The target is the RNA polymerase sigma subunit from Lysinibacillus.

Target sequence: MLKEQKDAHLSSAMTIYGDYLLRVCYTYVQDWTVAEDLVQDTFVKYYEKMDQFREEASVKTYLYRIAINNCHSYLSSWRYKKIQVIDYWDKLKSLSNNPEKEVLMGETDAMLVTSIEKLPTKYKDVLLLFHFAEFSLKDVAKLLKLPENTVKTRLRRARQMVGITLLEEGFEYGSDS

Starting minibinder sequence: DDDDDDEEFKKERKEEAAENLKEVAEATAGASSSEAASRLAPKTQVILWYRRFGRFLKRWQRKNR

Modelled complex:
């Protein structure tokens, strides 16, 4: 593939998927700066491997596979470096909100975020890919290299686990609608 | 049984996609989907996604109880 063609594919992919990947990565790592770095690494890897891509999966599927793997790798290394938890808190204290263009996060929103964040990785992956990234079950299965029935079972279980956690923490979000 | 499961997930997808489109359109005053994405802060889009999912989850729990 010509360099100019690769550059155009990269630019298009960044425009279409950049913000989506950022939001998904944030859901995993709960740090916008880390999420931005992981998305950047995702597009670097996409560019480097573009000739190897093969039409076995869509560009969306391939990008999300790279991004999810990057998130998993980060979380694994973070687990061995306890000091970075403190740095995470300092970043939250130093970041100013942009309230003019933002919806404020309430306690109910935070409970839901925490419930999803606490999911074991295998359940979080299927939940986020199906509900947030809007992949079909077939494409989730292809992306995660799982049988489709395993995806269905994990998705139902993930929903149950989030629901139980929210009840234990007093979540009544739908009641107020 | 497995075919019924597939159809159920497809319905859920359509319902959730429709809600997502409505919320993005309302939050962006009817801008196009591409312009809508660029106008909302990433934090706001995450919050709206969680709220939509929370409403879905409550409906799903009722149906499965």
């Amino acid at each position: 593939m010509l360099k100019e063609q690769k550059d155009a594919h990269l630019s298009s992919a960044m425009t279409i998927y950049g913000d989506y990947l950022l939001r998904v990565c944030y859901t995993y790592v709960q740090d916008w700066t880390v999420a931005e770095d992981l998305v950047q690494d995702t597009f670097v890897k996409y560019y480097e491997k573009m000739d190897q891509f093969r039409e076995e999966a869509s560009v969306k599927t391939y990008l999300y596979r790279i991004a999810i793997n990057n998130c998993h790798s980060y979380l694994s290394s973070w687990r061995y470096k306890k000091i970075q938890v403190i740095d995470y808190w300092d970043k939250l204290k130093s970041l100013s909100n942009n309230p003019e263009k933002e919806v404020l996060m309430g306690e109910t929103d935070a409970m839901l975020v925490t419930s999803i964040e606490k999911l074991p990785t295998k359940y979080k992956d299927v939940l986020l890919l199906f509900h947030f990234a809007e992949f079909s079950l077939k494409d989730v299965a292809k992306l995660l290299k799982l049988p489709e029935n395993t995806v269905k079972t994990r998705l139902r279980r993930a929903r149950q686990m989030v629901g139980i956690t929210l009840l234990e923490e007093g979540f009544e979000y739908g009641s107020d609608s | 049984d497995d075919d019924d499961d597939d159809e159920e997930f497809k319905k859920e997808r359509k319902e959730e996609a429709a809600e997502n489109l409505k919320e993005v359109a309302e939050a962006t005053a009817g801008a196009s989907s591409s312009e809508a994405a660029s106008r909302l802060a990433p934090k706001t889009q995450v919050i709206l996604w969680y709220r939509r999912f929370g409403r879905f989850l409550k409906r799903w729990q009722r149906k499965n109880r």

All structures and outcomes below are computed predictions rather than measurements, and real binding may differ.

The first design applies Ala17→Arg + Lys43→Glu to the starting binder. Ala17, in helix 1, has no stable contact with the target, while Lys43, in helix 2, lies against target Trp32. The pair is computed to be favorable and is retained in the template, the best design so far, on which subsequent changes are made. Arg17 forms a salt bridge with target Glu134, and Glu43 still rests on Trp32. Binder Trp49 also shifts from target Ile116 and Leu128 toward Arg23 and Val24. The added charge pair is a plausible source of the gain, although neither change is tested alone.

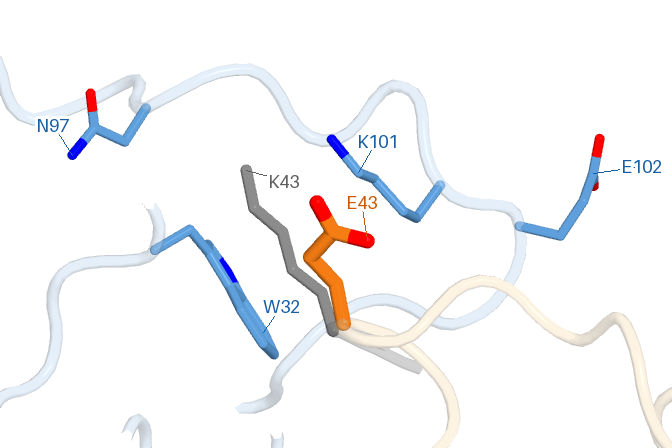
Lys43→Glu, with the old side chain in gray, the new one in orange, and target Trp32, Asn97, Lys101 and Glu102 in blue. These views use one predicted model apiece and draw its polar contacts as dashes; the discussion ignores those that don't recur across predictions.

Phe53→Val alters a helix 2 residue that sits among target Leu112, Ile116, Leu127, His131 and Phe132. Predicted affinity decreases sharply, and Phe53 is kept. The variant cannot be placed reliably on the target, probably because valine is too short to fill this largely hydrophobic pocket and is also less suited to a helix.

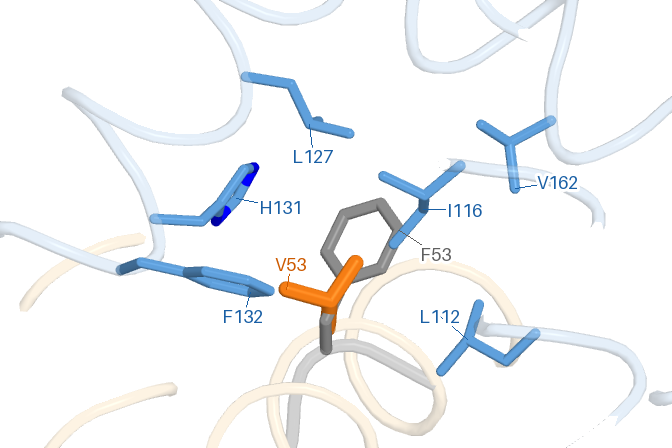
Phe53→Val among target Leu112, Ile116, Leu127, His131 and Phe132.

The next design is Phe9→Tyr + Glu43→Asn. In helix 1, Phe9 contacts target Phe130, Leu137, Lys152, Leu155 and Arg156, while Glu43 touches target Trp32. The predicted effect is strongly negative, with no dependable binding mode, and the template stands. Burying a tyrosine hydroxyl may be costly, or asparagine may weaken helix 2, but the two effects cannot be separated.

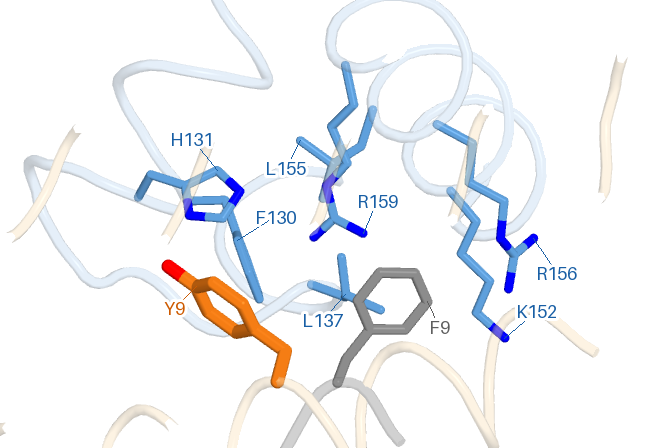
Phe9→Tyr, superimposed on the template's pose, near target Phe130, Leu137, Lys152, Leu155 and Arg156.

Glu23→Ile replaces a helix 1 residue that has no persistent partner on the target. Predicted affinity increases greatly, and this design becomes the template. Ile23 likewise makes no stable target contact, so the contacts do not explain the gain. An effect on the binder's own fold is one possibility.

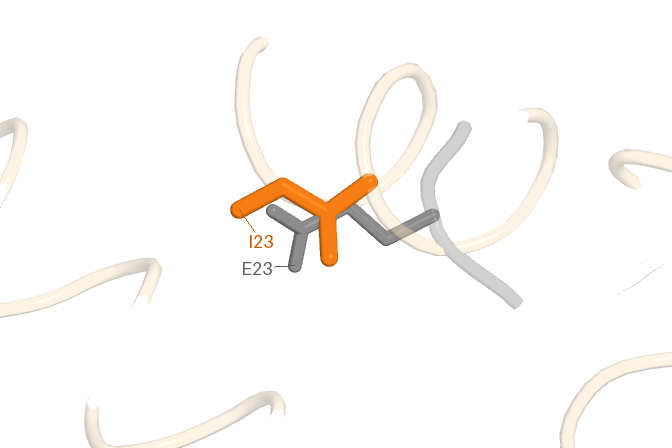
Glu23→Ile, with no target residue close enough to be drawn.

Ser38→Arg lengthens a helix 2 side chain that does not consistently reach the target. The change is computed to be unfavorable and is set aside. Arg38 finds no steady partner, while in helix 1, binder Asp5 loses its contact with target Lys152 and its salt bridge to Arg156. These distant losses may contribute, though their link to the change is unclear.

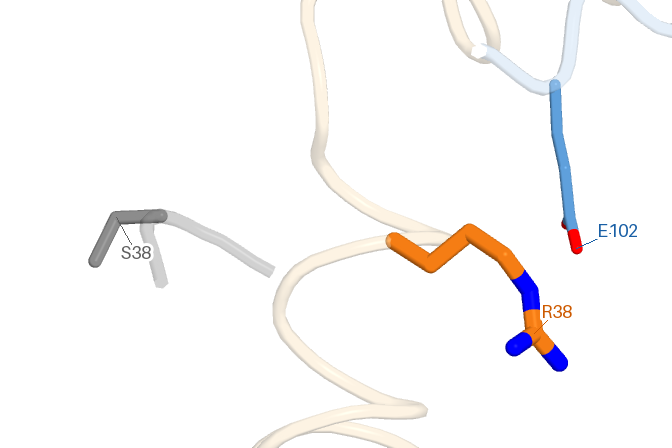
Ser38→Arg near target Glu102, with the earlier binder superimposed on the new pose.

In helix 2, Tyr50→Arg replaces a ring that lies against target Thr27, Leu112, Val113, Ile116 and Phe132 and hydrogen-bonds to Gln30. It is predicted to be highly deleterious, so Tyr50 stays. No convincing complex emerges. Tyrosine seems well matched to a nonpolar patch with a polar rim, where arginine would have to bury its charge.

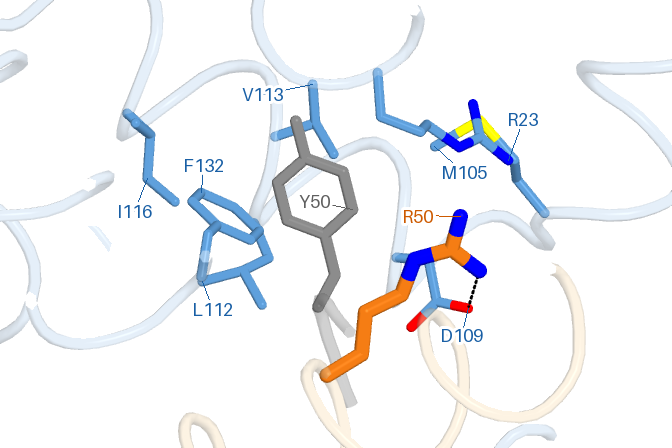
Tyr50→Arg beside target Arg23, Leu112, Val113, Ile116 and Phe132.

Ser38→Arg + Pro42→Asn + Trp49→Glu changes a stretch of helix 2. Ser38 has no regular target contact, Pro42 touches target Trp32, and Trp49 covers target Tyr20, Arg23, Val24, Thr27 and Phe132. The predicted effect is strongly positive, and all three changes enter the template. Arg38 now forms a salt bridge with target Asp19. Asn42 hydrogen-bonds to target Asp19 and Arg23 while lying against Leu22 and Trp32, and Glu49 pairs with target Arg23 while still touching Phe132. Helix 1 contacts also rearrange: binder Asp2 pairs with target Arg156 and Arg159, and binder Asp3 with target Lys152, as binder Asp5 disengages. The polar network around Asp19 and Arg23 plausibly underlies the gain, but no single change can be credited. Since Arg38 was unfavorable alone, its value appears to depend on its neighbors.

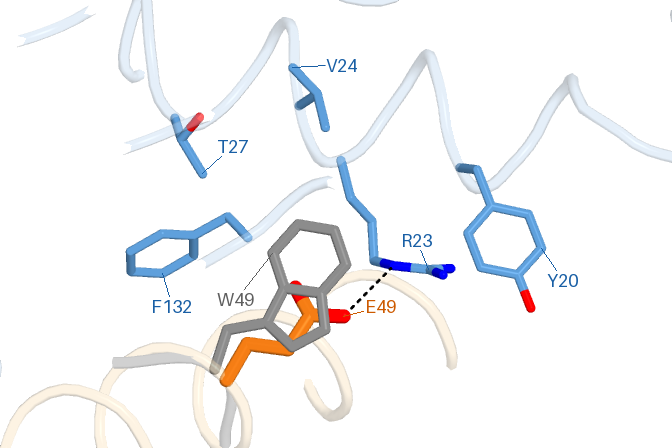
Trp49→Glu with target Tyr20, Arg23, Val24, Thr27 and Phe132.

Asp6→Glu adds a methylene group to a helix 1 residue that now touches target Phe130 and forms a salt bridge with Arg159. Predicted affinity decreases, and Asp6 is retained. Glu6 contacts target Phe130 and Leu137 but lacks the salt bridge. Binder Asp2 also loses target Arg159, and binder Arg13 loses its hydrogen bond to the Phe130 backbone. The shorter acid apparently positions its charge better.

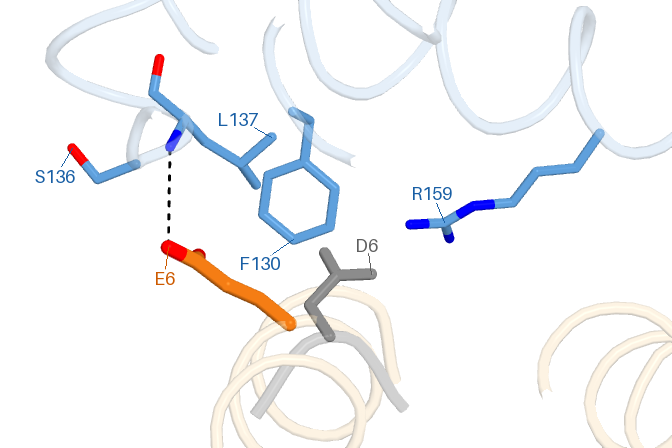
Asp6→Glu near target Phe130, Ser136, Leu137 and Arg159.

Leu57→Trp enlarges a helix 2 residue resting on target Arg159 and Val162. The change is predicted to be neutral, and the template keeps leucine. Trp57 preserves those contacts, extends to target Gly163, Leu166 and Tyr173, and hydrogen-bonds to the Arg159 backbone. The site seems to have room for a larger hydrophobic group without rewarding it.

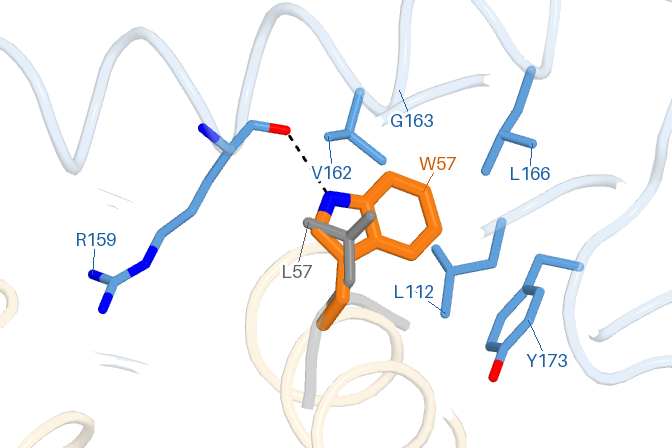
Leu57→Trp alongside target Arg159, Val162, Gly163, Leu166 and Tyr173.

Another design combines Phe9→Leu + Leu57→Lys + Lys58→Trp. In the current template, Phe9 touches target His131, Leu57 touches target Arg159 and Val162, and Lys58 touches target Tyr173. The combination is computed to be very unfavorable and is discarded. Its placement on the target is uncertain. Lys57 would bring a positive charge to a nonpolar contact beside Arg159, a likely liability, although either of the other changes could also be responsible.

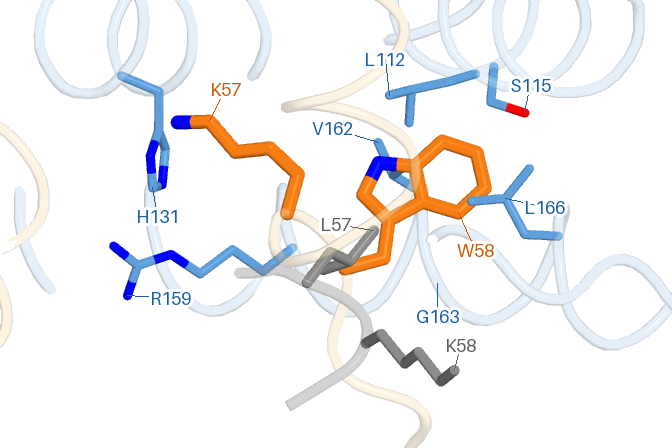
Leu57→Lys + Lys58→Trp, overlaid on the template's pose, near target His131, Arg159, Val162 and Leu166.

Ile47→Lys puts a charge where helix 2 meets the target loop of Val103, Leu104 and Met105. Predicted affinity is essentially unchanged, and Ile47 remains. Lys47 has no lasting target contact, and binder Arg51 loses its hydrogen bond to the Leu104 backbone and its packing against target Asp109. This tolerance suggests that these contacts contribute little.

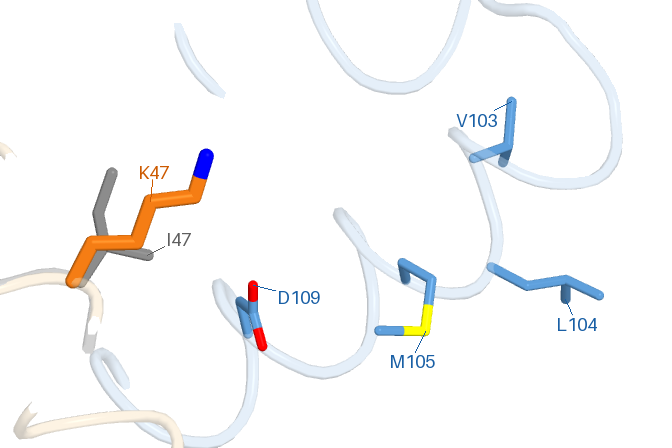
Ile47→Lys next to target Val103, Leu104, Met105 and Asp109.

Glu49→Asp + Arg51→Gln alters two charged residues of helix 2. Glu49 pairs with target Arg23 and touches Phe132, while Arg51 pairs with target Asp109 and hydrogen-bonds to the Leu104 backbone. The predicted effect is neutral, leaving the template as it is. Asp49 keeps the Phe132 contact and Gln51 the backbone hydrogen bond, but the salt bridges disappear, implying that neither is essential.

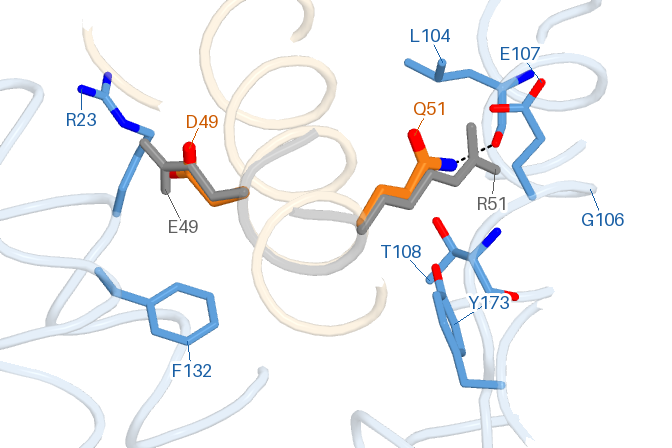
Glu49→Asp + Arg51→Gln with target Arg23, Leu104, Phe132 and Tyr173.

Ile23→Val trims a helix 1 side chain that only grazes target Val103. This is predicted to be neutral, and isoleucine is kept. Val23 has no stable target contact, consistent with either branched, nonpolar residue serving an indirect role.

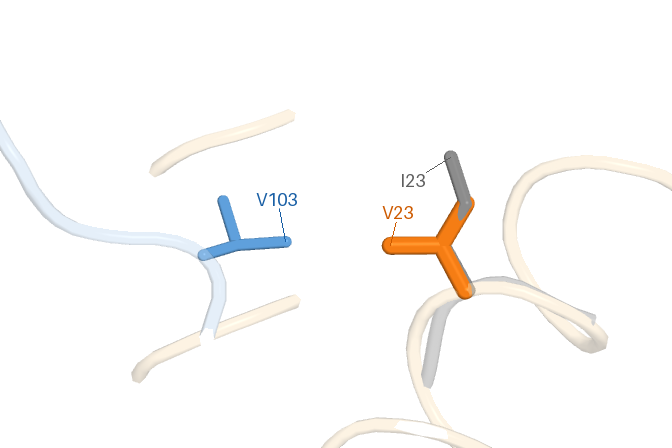
Ile23→Val near target Val103.

Glu49→Arg + Asn64→Tyr reverses the charge facing target Arg23 and Phe132 and replaces a residue in the binder's C-terminal loop that hydrogen-bonds to target Arg156. Predicted affinity decreases markedly, and neither change is adopted. Arg49 no longer pairs with Arg23, instead contacting target Tyr20, hydrogen-bonding to the Phe132 backbone and forming a salt bridge with Glu134. Tyr64 makes no steady contact, and binder Lys10 and Arg13 lose interactions with target Phe130. A positive charge near Arg23 may be poorly accommodated despite its new partners, though the lost Asn64 hydrogen bond could matter too.

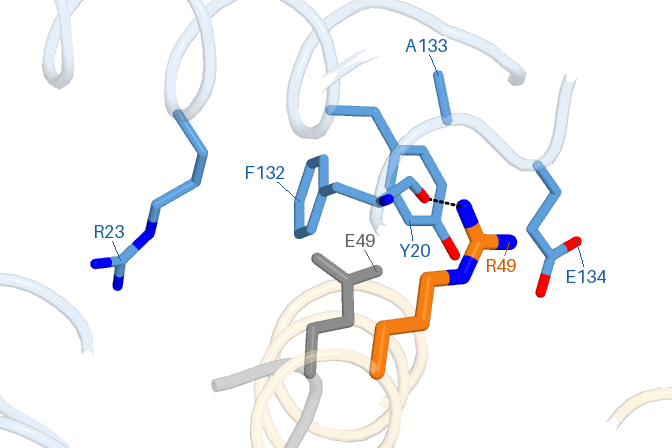
Glu49→Arg among target Tyr20, Arg23, Phe132 and Glu134.

Arg13→Ala + Arg51→Tyr replaces an arginine in each helix. Arg13 hydrogen-bonds to the backbone of target Phe130 and lies against Glu134, while Arg51 engages target Leu104 and Asp109. The design is predicted to be strongly deleterious and is not carried forward. No reliable bound arrangement is found. Alanine cannot reproduce the Arg13 hydrogen bond, and a rigid ring may fit poorly at position 51, where flexible, polar glutamine was tolerated.

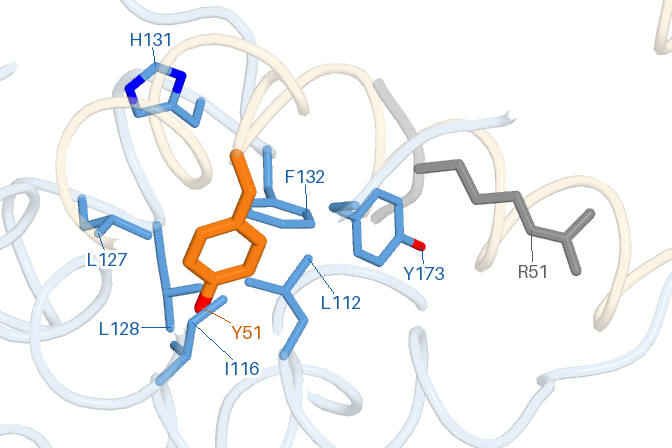
Arg51→Tyr, placed on the template's pose, with target Leu112, Ile116, His131, Phe132 and Tyr173.

In Arg13→Lys + Glu49→Lys + Gln61→Met, the outgoing Arg13 contacts target Phe130 and Glu134, Glu49 contacts target Arg23 and Phe132, and Gln61, late in helix 2, hydrogen-bonds to the backbone of target Gly163. The predicted effect is large and negative, so the template is unchanged. Both lysines form salt bridges with target Glu134, but binder Arg17 loses its own, and Lys49 sits close to the like charge of Arg23. Lys13 lacks the hydrogen bond to Phe130, and Met61 merely touches Gly163. Repulsion and lost backbone hydrogen bonds may together outweigh the new charge pairs.

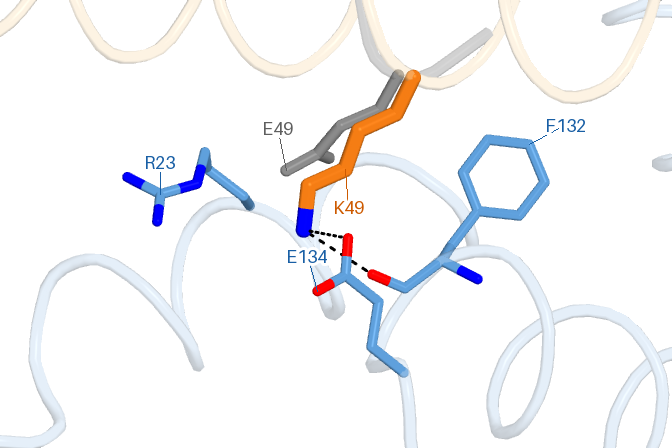
Glu49→Lys beside target Arg23, Phe132 and Glu134.

Ile47→Leu + Arg51→Met changes the side of helix 2 where Ile47 meets target Val103, Leu104 and Met105, and Arg51 meets target Leu104 and Asp109. It is computed to be highly unfavorable, and the template is retained. The complex is too uncertain for contacts to be assigned. Because lysine was tolerated at position 47, the loss of a polar side chain at position 51 is the likelier cause, but this pair does not isolate it.

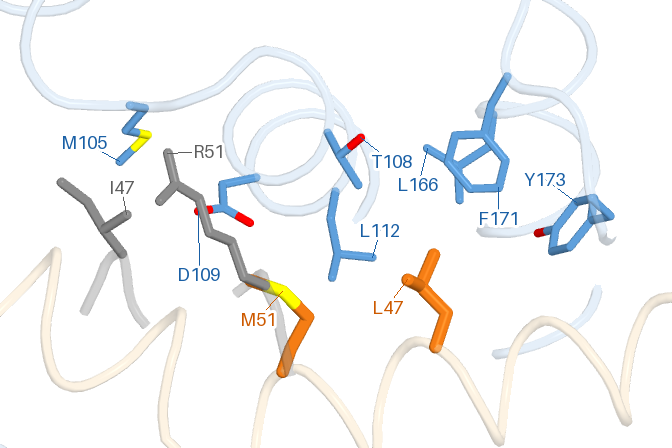
Ile47→Leu + Arg51→Met near target Met105, Thr108, Asp109, Leu112 and Tyr173.

The best design overall carries Ala17→Arg + Glu23→Ile + Ser38→Arg + Pro42→Asn + Lys43→Glu + Trp49→Glu. Its predicted affinity is far higher than that of the starting binder, and its interface is modelled with confidence.

Final sequence: DDDDDDEEFKKERKEERAENLKIVAEATAGASSSEAARRLANETQVILEYRRFGRFLKRWQRKNR

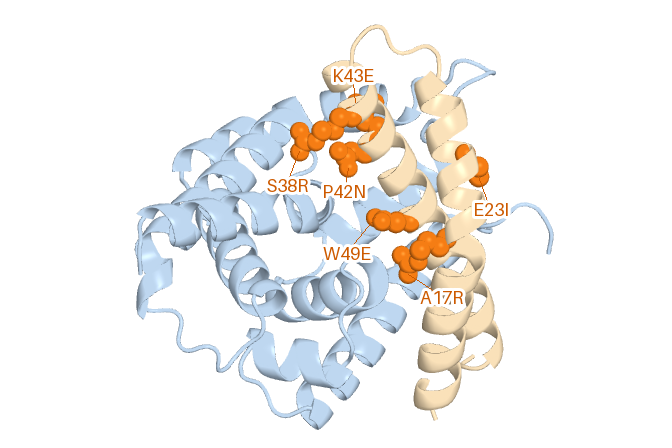
The final complex, with the target in pale blue, the binder in pale orange, and side chains that differ from the start as orange spheres.

The predictions favor a binder with aromatic residues at positions 50 and 53, covering the hydrophobic target surface around Leu112, Val113, Ile116, Leu127 and Phe132. Binder Phe56, Leu57 and Trp60 extend this face along target Arg159, with tryptophan also accepted at position 57. Beside the core, target Asp19 and Arg23 are best matched by binder Arg38, Asn42 and an acid at position 49, taken together. In helix 1, the favored arrangement has Asp2, Asp3 and the short acid Asp6 facing the target's basic Lys152, Arg156 and Arg159, Phe9 against target His131, and Arg13 and Arg17 near target Glu134. Isoleucine or valine is preferred to glutamate at binder position 23, despite making little or no contact.

The clearest things to avoid are a small side chain such as valine at position 53 and a charge such as arginine's at position 50. Designs with several changes argue more tentatively against positive charges at positions 49 and 57, replacement of Phe9 or Arg13, and largely hydrophobic residues at position 51, where arginine or glutamine can reach the target backbone. Additional contacts alone do not raise predicted affinity; the predictions favor preserving the aromatic core and complementing the charges around it.